User: The target is the flagellar assembly factor FliW from Bacillota: MKANTRLFGEIDIADDKIITLEDGMIGLPEYRNFALIFDEEKEKDKSSVMWFQSMDDPHTAFPVMQPNLVRPDYNPMVNDEMLRPLGGMTEDNTYVLVTLTAAPDPKDTSVNLKAPIVINTDTRRGAQIIVEDDYPVKYKIYDVVKGKKKAEE
The starting minibinder is: QKLSLKAASPSSPRGRRLLEALSTGRSFTSESYKRLLEKFKNDGEEYRFFAISDWIYEQLKDQ

Computed backbone of the complex, before any changes:
Amino acid sequence: MKANTRLFGEIDIADDKIITLEDGMIGLPEYRNFALIFDEEKEKDKSSVMWFQSMDDPHTAFPVMQPNLVRPDYNPMVNDEMLRPLGGMTEDNTYVLVTLTAAPDPKDTSVNLKAPIVINTDTRRGAQIIVEDDYPVKYKIYDVVKGKKKAEE
Amino acid sequence: QKLSLKAASPSSPRGRRLLEALSTGRSFTSESYKRLLEKFKNDGEEYRFFAISDWIYEQLKDQ
């Protein structure tokens, strides 16, 4: 699948590597086909913001990260019926991402813990869902990330 | 019936395997990164995303 992306120029992703959200992103049902783009050299060291690149609208990519990097106790509980369309889900095939919003003031940078993107790595099917747990839509990460560095020192 | 969405640690073998399973299989070269950074160095919104990404990496790289 080819796309002339705003961020990455022309990319050609094998069709069997595409991640499919049958219902799209929340409020954007047409955004169904994605490629997850990350720097493999940086990810060897286990942290970065990644890009959930739309292949349906090449101008659009959603910045995403794993929620446990900034909220280690992140553990929403969801009805398994919500995830049945993704195929059989286990801890060995479930991948979770949250969207990141950068702000002009970096202290206001946030992640959406209320609406994770859940992906079955065996089927490459995913969904953005709204969890019932009392997690914030705008979870500010600057002080959390800074505090983790300080605690490790 | 409820399922936990607790993620594997990114530094764990399971966390690395899960991310690798979502790889596109194409190489992402340092030259591609150079072009991306130069393209956005004068575009404040996209530059902020890369700046915060690098800052997050620097703070969390030993997890």
How does it sit?

Expert: Its opening strand pairs with the target backbone around Pro76 and Val78. Its first helix lies against target Tyr95 and Thr121, its second meets target Leu7, and its third runs from target Trp51 toward Val145. Every structure and binding outcome here is computed from modelled interfaces, not measured.

User: Binder Glu46 forms a salt bridge with target Arg6, and binder Gln59 rests on target Val145 and Lys149. How would E46M+Q59I change engagement with the target?

Expert: Predicted engagement is about the same, so the starting design remains the parent sequence, the best so far. Met46 still touches Arg6 without the charge pairing, and Ile59 keeps glutamine's partners. The substitutions may each matter little, or they may cancel.

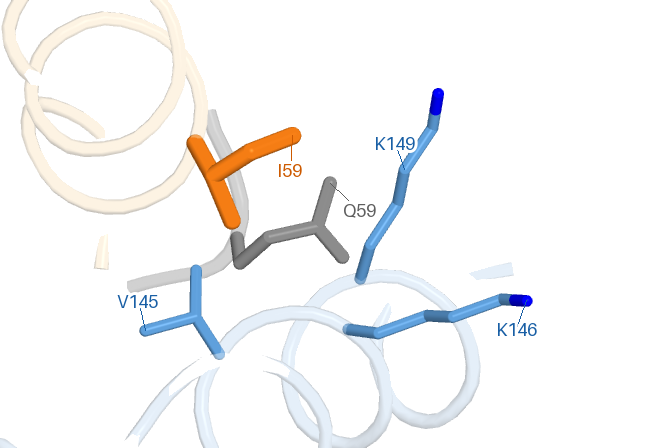
Q59I beside target Val145, Lys146 and Lys149, with the old side chain gray, the new one orange and target residues blue. In every panel, a dashed line is a polar contact in that particular model; the discussion ignores those that don't recur across predictions.

User: Binder Lys6, just past the strand, lies against target Asn75. Is the effect of K6R on affinity positive, negative or null?

Expert: Essentially null in the prediction, and the parent sequence stays. Arginine also lies against Asn75, so one long, positive side chain apparently serves as well as the other.

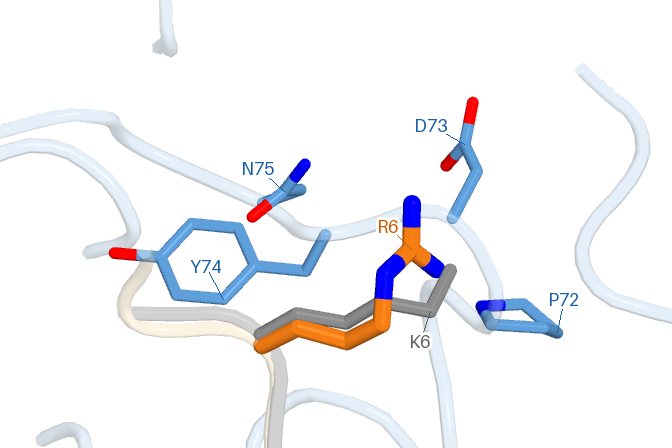
K6R near target Asp73, Tyr74 and Asn75.

User: Toward the binder's far end, Phe49 contacts target Pro63, Leu100 and Ala102, Tyr57 contacts target Lys42, and Gln63 hydrogen-bonds to target Lys148. Would F49M+Y57D+Q63L outcompete the parent sequence?

Expert: Plausibly not; they are predicted to be evenly matched, so it is not adopted. Met49 adds target Trp51 and Thr101, Asp57 forms a salt bridge with Lys42, and Leu63 trades its hydrogen bond for packing. These gains may offset the loss of the aromatic rings.

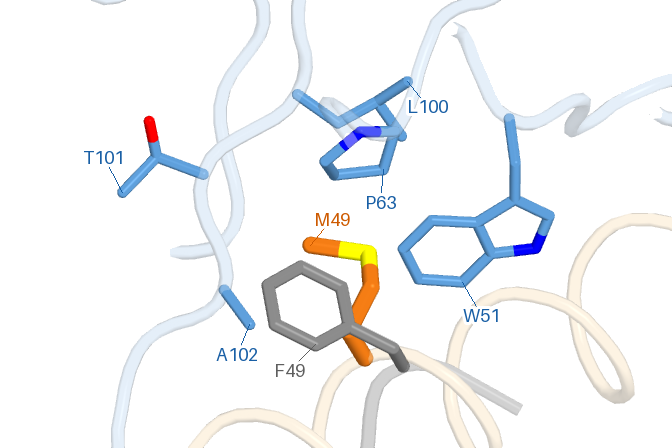
F49M among target Trp51, Pro63, Leu100, Thr101 and Ala102.

User: Consider L5F+L18S. Binder Leu5 nestles against target Pro76, Val78 and Val118, and binder Leu18 against target Asn93, Tyr95 and Thr121. Does this raise, lower or preserve binding?

Expert: It lowers predicted binding sharply and is dropped. The model cannot place this variant reliably, so its contacts are unknown. Phenylalanine may crowd the first site, or serine may leave the second underfilled.

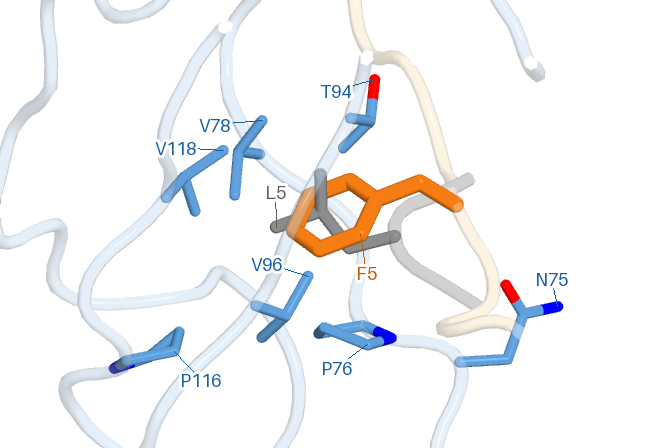
L5F with target Pro76, Val78, Val96 and Val118.

User: Binder Leu5 also makes a backbone hydrogen bond with target Pro76. Binder Ala21 touches target Thr121 and Arg124, and binder Phe50 leans on target Trp51. Is complex formation favoured or disfavoured by L5P+A21E+F50V?

Expert: Strongly disfavoured in the prediction, again with no dependable pose, so the parent sequence stands. Proline lacks the backbone NH used in strand pairing, glutamate adds bulk and charge, and valine has less reach than phenylalanine. Any of these could be responsible.

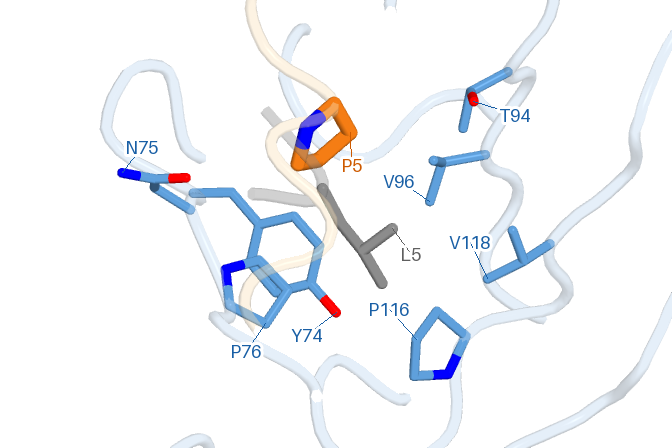
L5P, laid onto the parent's pose, near target Asn75, Pro76 and Val118.

User: Binder Leu19 contacts target Phe38, Glu43, Met50 and Tyr95, while binder Tyr57 lies on target Lys42. True or false: L19M+Y57F changes binding very little.

Expert: False; predicted binding deteriorates, and the variant is set aside. Met19 keeps the hydrophobic partners but loses Glu43, and Phe57 only grazes target Asp39 and Lys44. Losing the hydroxyl among these charged residues could hurt, as could methionine's flexibility.

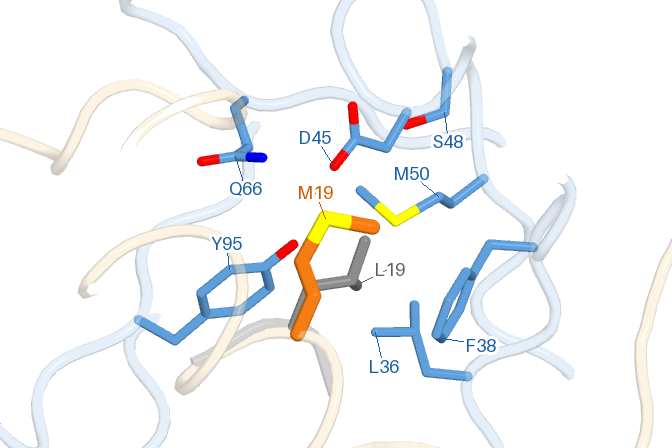
L19M beside target Phe38, Met50 and Tyr95.

User: Binder Arg26, in a loop, only brushes target Glu10 through Ile13 and Glu40. Binder Asp54 has no lasting target contact. How would R26I+D54H change engagement?

Expert: It greatly strengthens predicted engagement and becomes the parent sequence. Ile26 settles against target Ile11, Ile13 and Ile37, and neighbouring binder Ser27 gains a hydrogen bond to the target Glu40 backbone. His54 still has no steady partner. Covering the isoleucine patch with a branched hydrophobic side chain is a likely explanation, though neither substitution is tested alone.

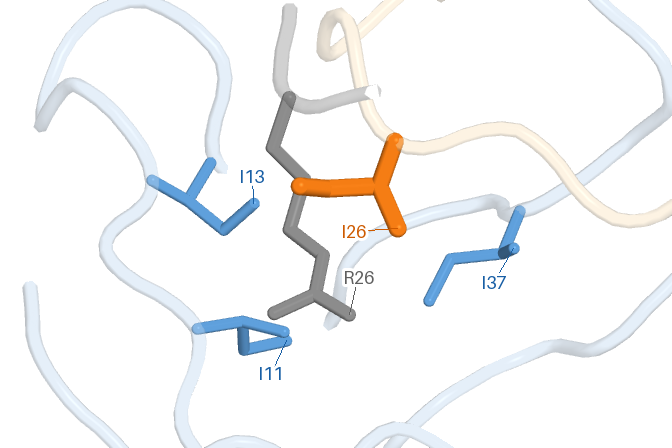
R26I against target Ile11, Ile13 and Ile37, with the old binder laid onto the new pose.

User: Next door, the backbone of binder Gly25 hydrogen-bonds to target Glu40. Is the effect of G25K on affinity positive, negative or null?

Expert: Strongly negative, as predicted, so glycine stays. Lys25 touches target Phe38 and Glu40, but the hydrogen bond disappears, and binder Ala21 loses target Thr121 and Arg124. The loop probably needs a backbone shape that glycine adopts easily, and changing it seems to disturb the preceding helix.

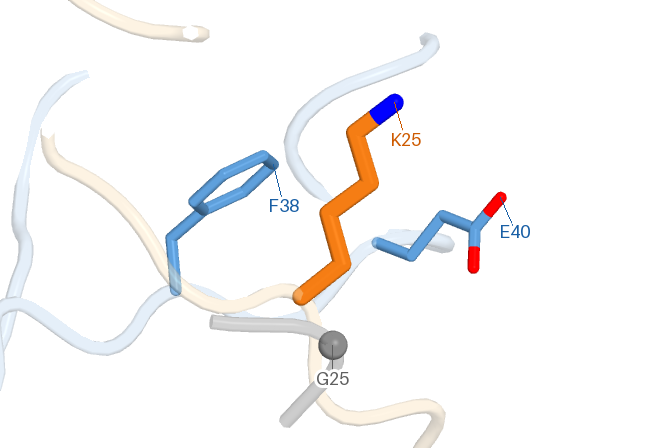
G25K beside target Phe38 and Glu40, with the old binder laid onto the new pose.

User: Binder Pro10 touches target Leu69, and binder Leu22 sits among target Ile19, Leu36, Tyr95, Ile119 and Thr121. Would P10D+L22I outcompete the parent sequence?

Expert: No, it is predicted to lose and is not kept. Ile22 retains leucine's partners, and Asp10 hydrogen-bonds to target Gln66 and Tyr95. However, binder Leu18 loses Tyr95 and binder Leu19 loses target Phe38. The new polar bonds may not repay the looser hydrophobic packing.

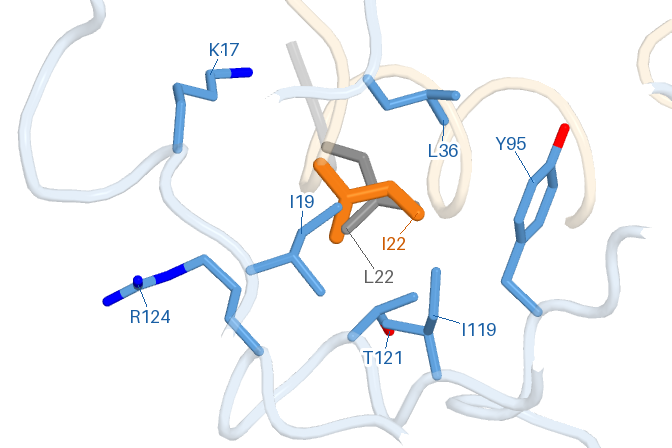
L22I among target Ile19, Leu36, Tyr95, Ile119 and Thr121.

User: Consider S9P+T29N+Q59V. Binder Ser9 skims target Asn68, binder Thr29 rests on target Asp39, and binder Gln59 contacts target Val145 and Lys149. Does it raise, lower or preserve binding?

Expert: It raises predicted binding, and all three substitutions enter the parent sequence. Pro9 and Asn29 keep the same partners, while Val59 adds target Lys148 and binder Ile56 gains Val145. Snugger helix packing or a loop stiffened by proline could explain it, but the contributions cannot be separated.

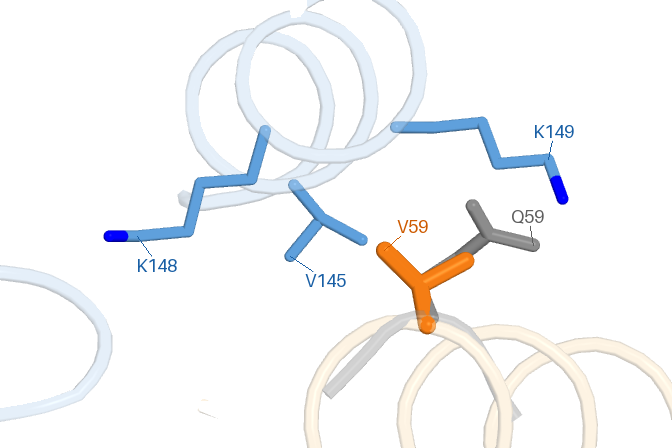
Q59V against target Val145, Lys148 and Lys149.

User: Binder Ala7 makes only glancing contact with target Gln66 and Asn68, as binder Arg48 does with target Pro104. Is complex formation favoured or disfavoured by A7K+R48G?

Expert: Disfavoured in the model, so neither is carried forward. Lys7 reaches target Thr94 and Val96, while Gly48 has no steady contact. Glycine may loosen the third helix, where binder Leu60 loses target Val145, or lysine's charge may sit poorly beside valine.

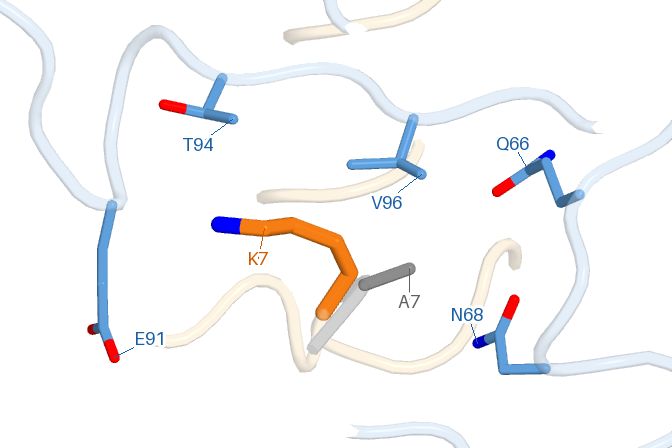
A7K near target Gln66, Asn68, Thr94 and Val96.

User: Binder Leu18 lies on target Asn93, Tyr95 and Thr121, and binder Phe40, in the second helix, on target Arg6 and Leu7. True or false: L18Y+F40Y changes binding very little.

Expert: False; predicted binding deteriorates badly, and the parent sequence is retained. Tyr18 hydrogen-bonds to the backbone of target Glu91 and Thr94, but the pose shifts and Tyr40 has no stable contact. Accommodating the larger, more polar side chains may displace the binder.

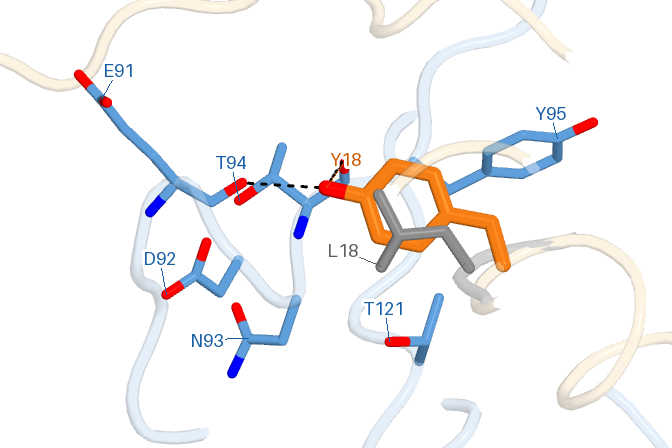
L18Y among target Glu91, Asn93, Thr94, Tyr95 and Thr121.

User: How would F40D alone, replacing that same ring on target Arg6 and Leu7, change engagement?

Expert: It greatly weakens predicted engagement and is discarded. Asp40 forms no lasting contact despite the nearby arginine, and binder Lys39 loses its hydrogen bond to the Arg6 backbone. Since tyrosine also loses contact here, the position appears to suit a fully nonpolar side chain.

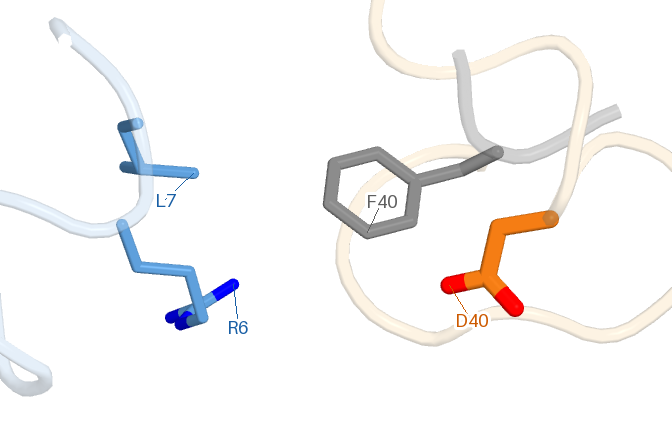
F40D near target Arg6 and Leu7.

User: Binder Lys2 contacts target Met77 and Val78, binder Leu36 contacts target Leu7, and binder Leu60 contacts target Val145 and Lys148. Is the effect of K2E+L36M+L60Q on affinity positive, negative or null?

Expert: The predicted effect is strongly negative, so the parent sequence holds. Glu2 keeps only Met77, Met36 moves to target Phe8, and Gln60 leaves its partners, merely brushing the region around target Ser48. Hydrophobic packing changes at every site, and the cost may be shared.

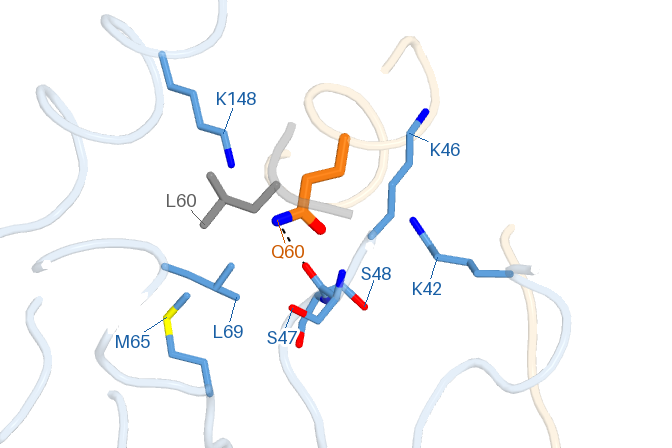
L60Q with target Lys46, Ser47, Ser48, Leu69 and Lys148.

User: With binder Leu36 resting on target Leu7, would L36V alone outcompete the parent sequence?

Expert: No, the prediction has it losing, so leucine stays. Val36 hardly reaches Leu7. Valine is shorter and less comfortable in a helix, and methionine also loses this partner, suggesting that shape matters as well as hydrophobicity.

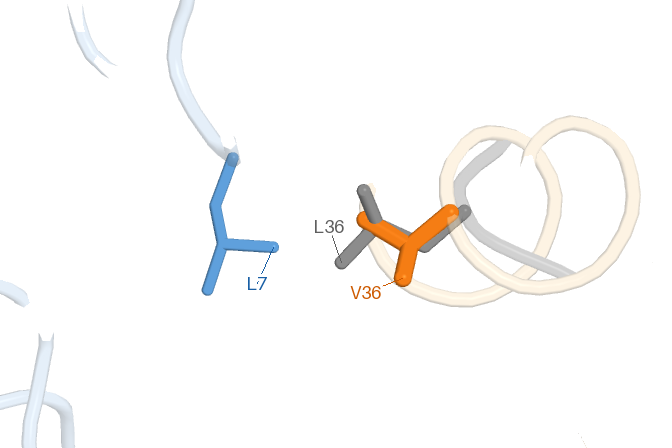
L36V beside target Leu7.

User: Consider S53M. Binder Ser53, in the third helix, lightly touches target Val49 and Trp51. Does the substitution raise, lower or preserve binding?

Expert: It raises predicted binding and joins the parent sequence. Met53 extends onto target Trp51, Pro63, Leu100 and Ala102, and binder Tyr33 gains a hydrogen bond to Trp51. The long, nonpolar side chain probably fills hydrophobic space that serine leaves empty.

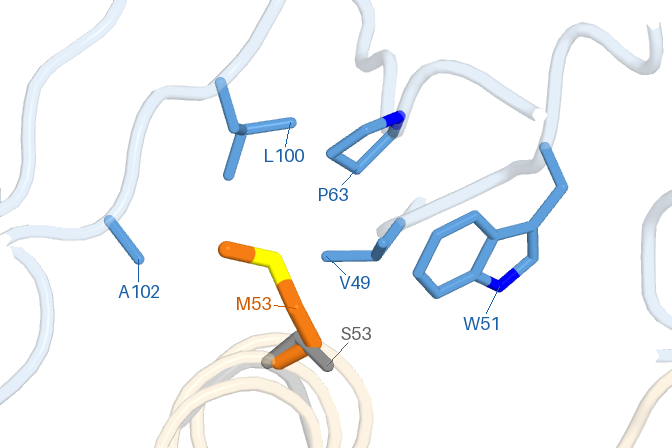
S53M among target Val49, Trp51, Pro63, Leu100 and Ala102.

User: Binder Leu19 now contacts target Phe38, Lys46, Met50 and Tyr95, and binder Val59 contacts target Val145, Lys148 and Lys149. Is complex formation favoured or disfavoured by L19F+V59T?

Expert: It is predicted to be disfavoured and is not adopted. Phe19 loses Tyr95 and meets the polar target residues Lys44, Asp45 and Ser47, while Thr59 loses Lys148. The ring may fit leucine's site poorly, or threonine's hydroxyl may weaken the helix packing.

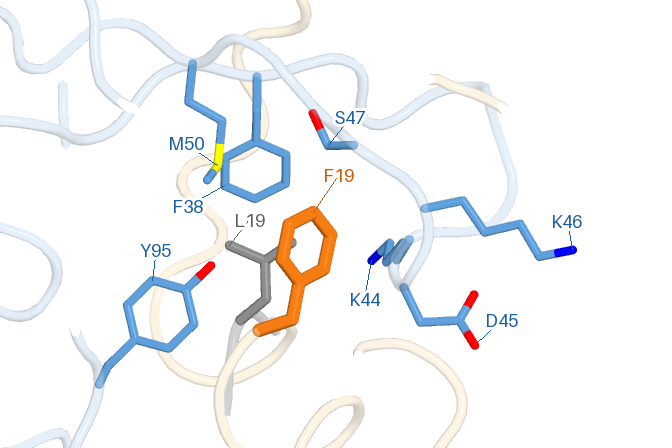
L19F near target Phe38, Lys44, Asp45, Ser47, Met50 and Tyr95.

User: Which design is best overall, and what does this target want?

Expert: The best carries S9P+R26I+T29N+S53M+D54H+Q59V, with a confidently modelled interface and far better predicted binding than the start.
Its sequence is: QKLSLKAAPPSSPRGRRLLEALSTGISFNSESYKRLLEKFKNDGEEYRFFAIMHWIYEVLKDQ

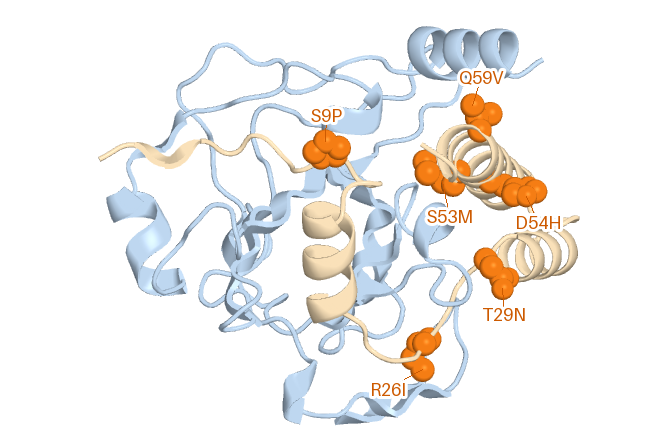
The final complex, with the target pale blue, the binder pale orange and side chains that differ from the start as orange spheres.

The predictions favour well-fitted nonpolar side chains on the target's hydrophobic patches. Binder Met53 supplies reach toward target Trp51 and Leu100, and branched binder Ile26 covers target Ile11, Ile13 and Ile37. Binder Leu36 and Phe40 suit the region around target Leu7, and binder Gly25 suits the loop beside target Glu40.

On evidence from combined substitutions, they also favour keeping the binder's strand pairing and Leu5, its leucines at 18, 19 and 22 around target Tyr95, and its Val59 and Leu60 against target Val145. Binder position 6 accepts lysine or arginine.

The predictions argue against replacing that glycine, shortening binder Leu36, making binder position 40 polar, or putting rings into snug leucine sites. Extra hydrogen bonds offer no assurance of better predicted binding when the surrounding packing loosens.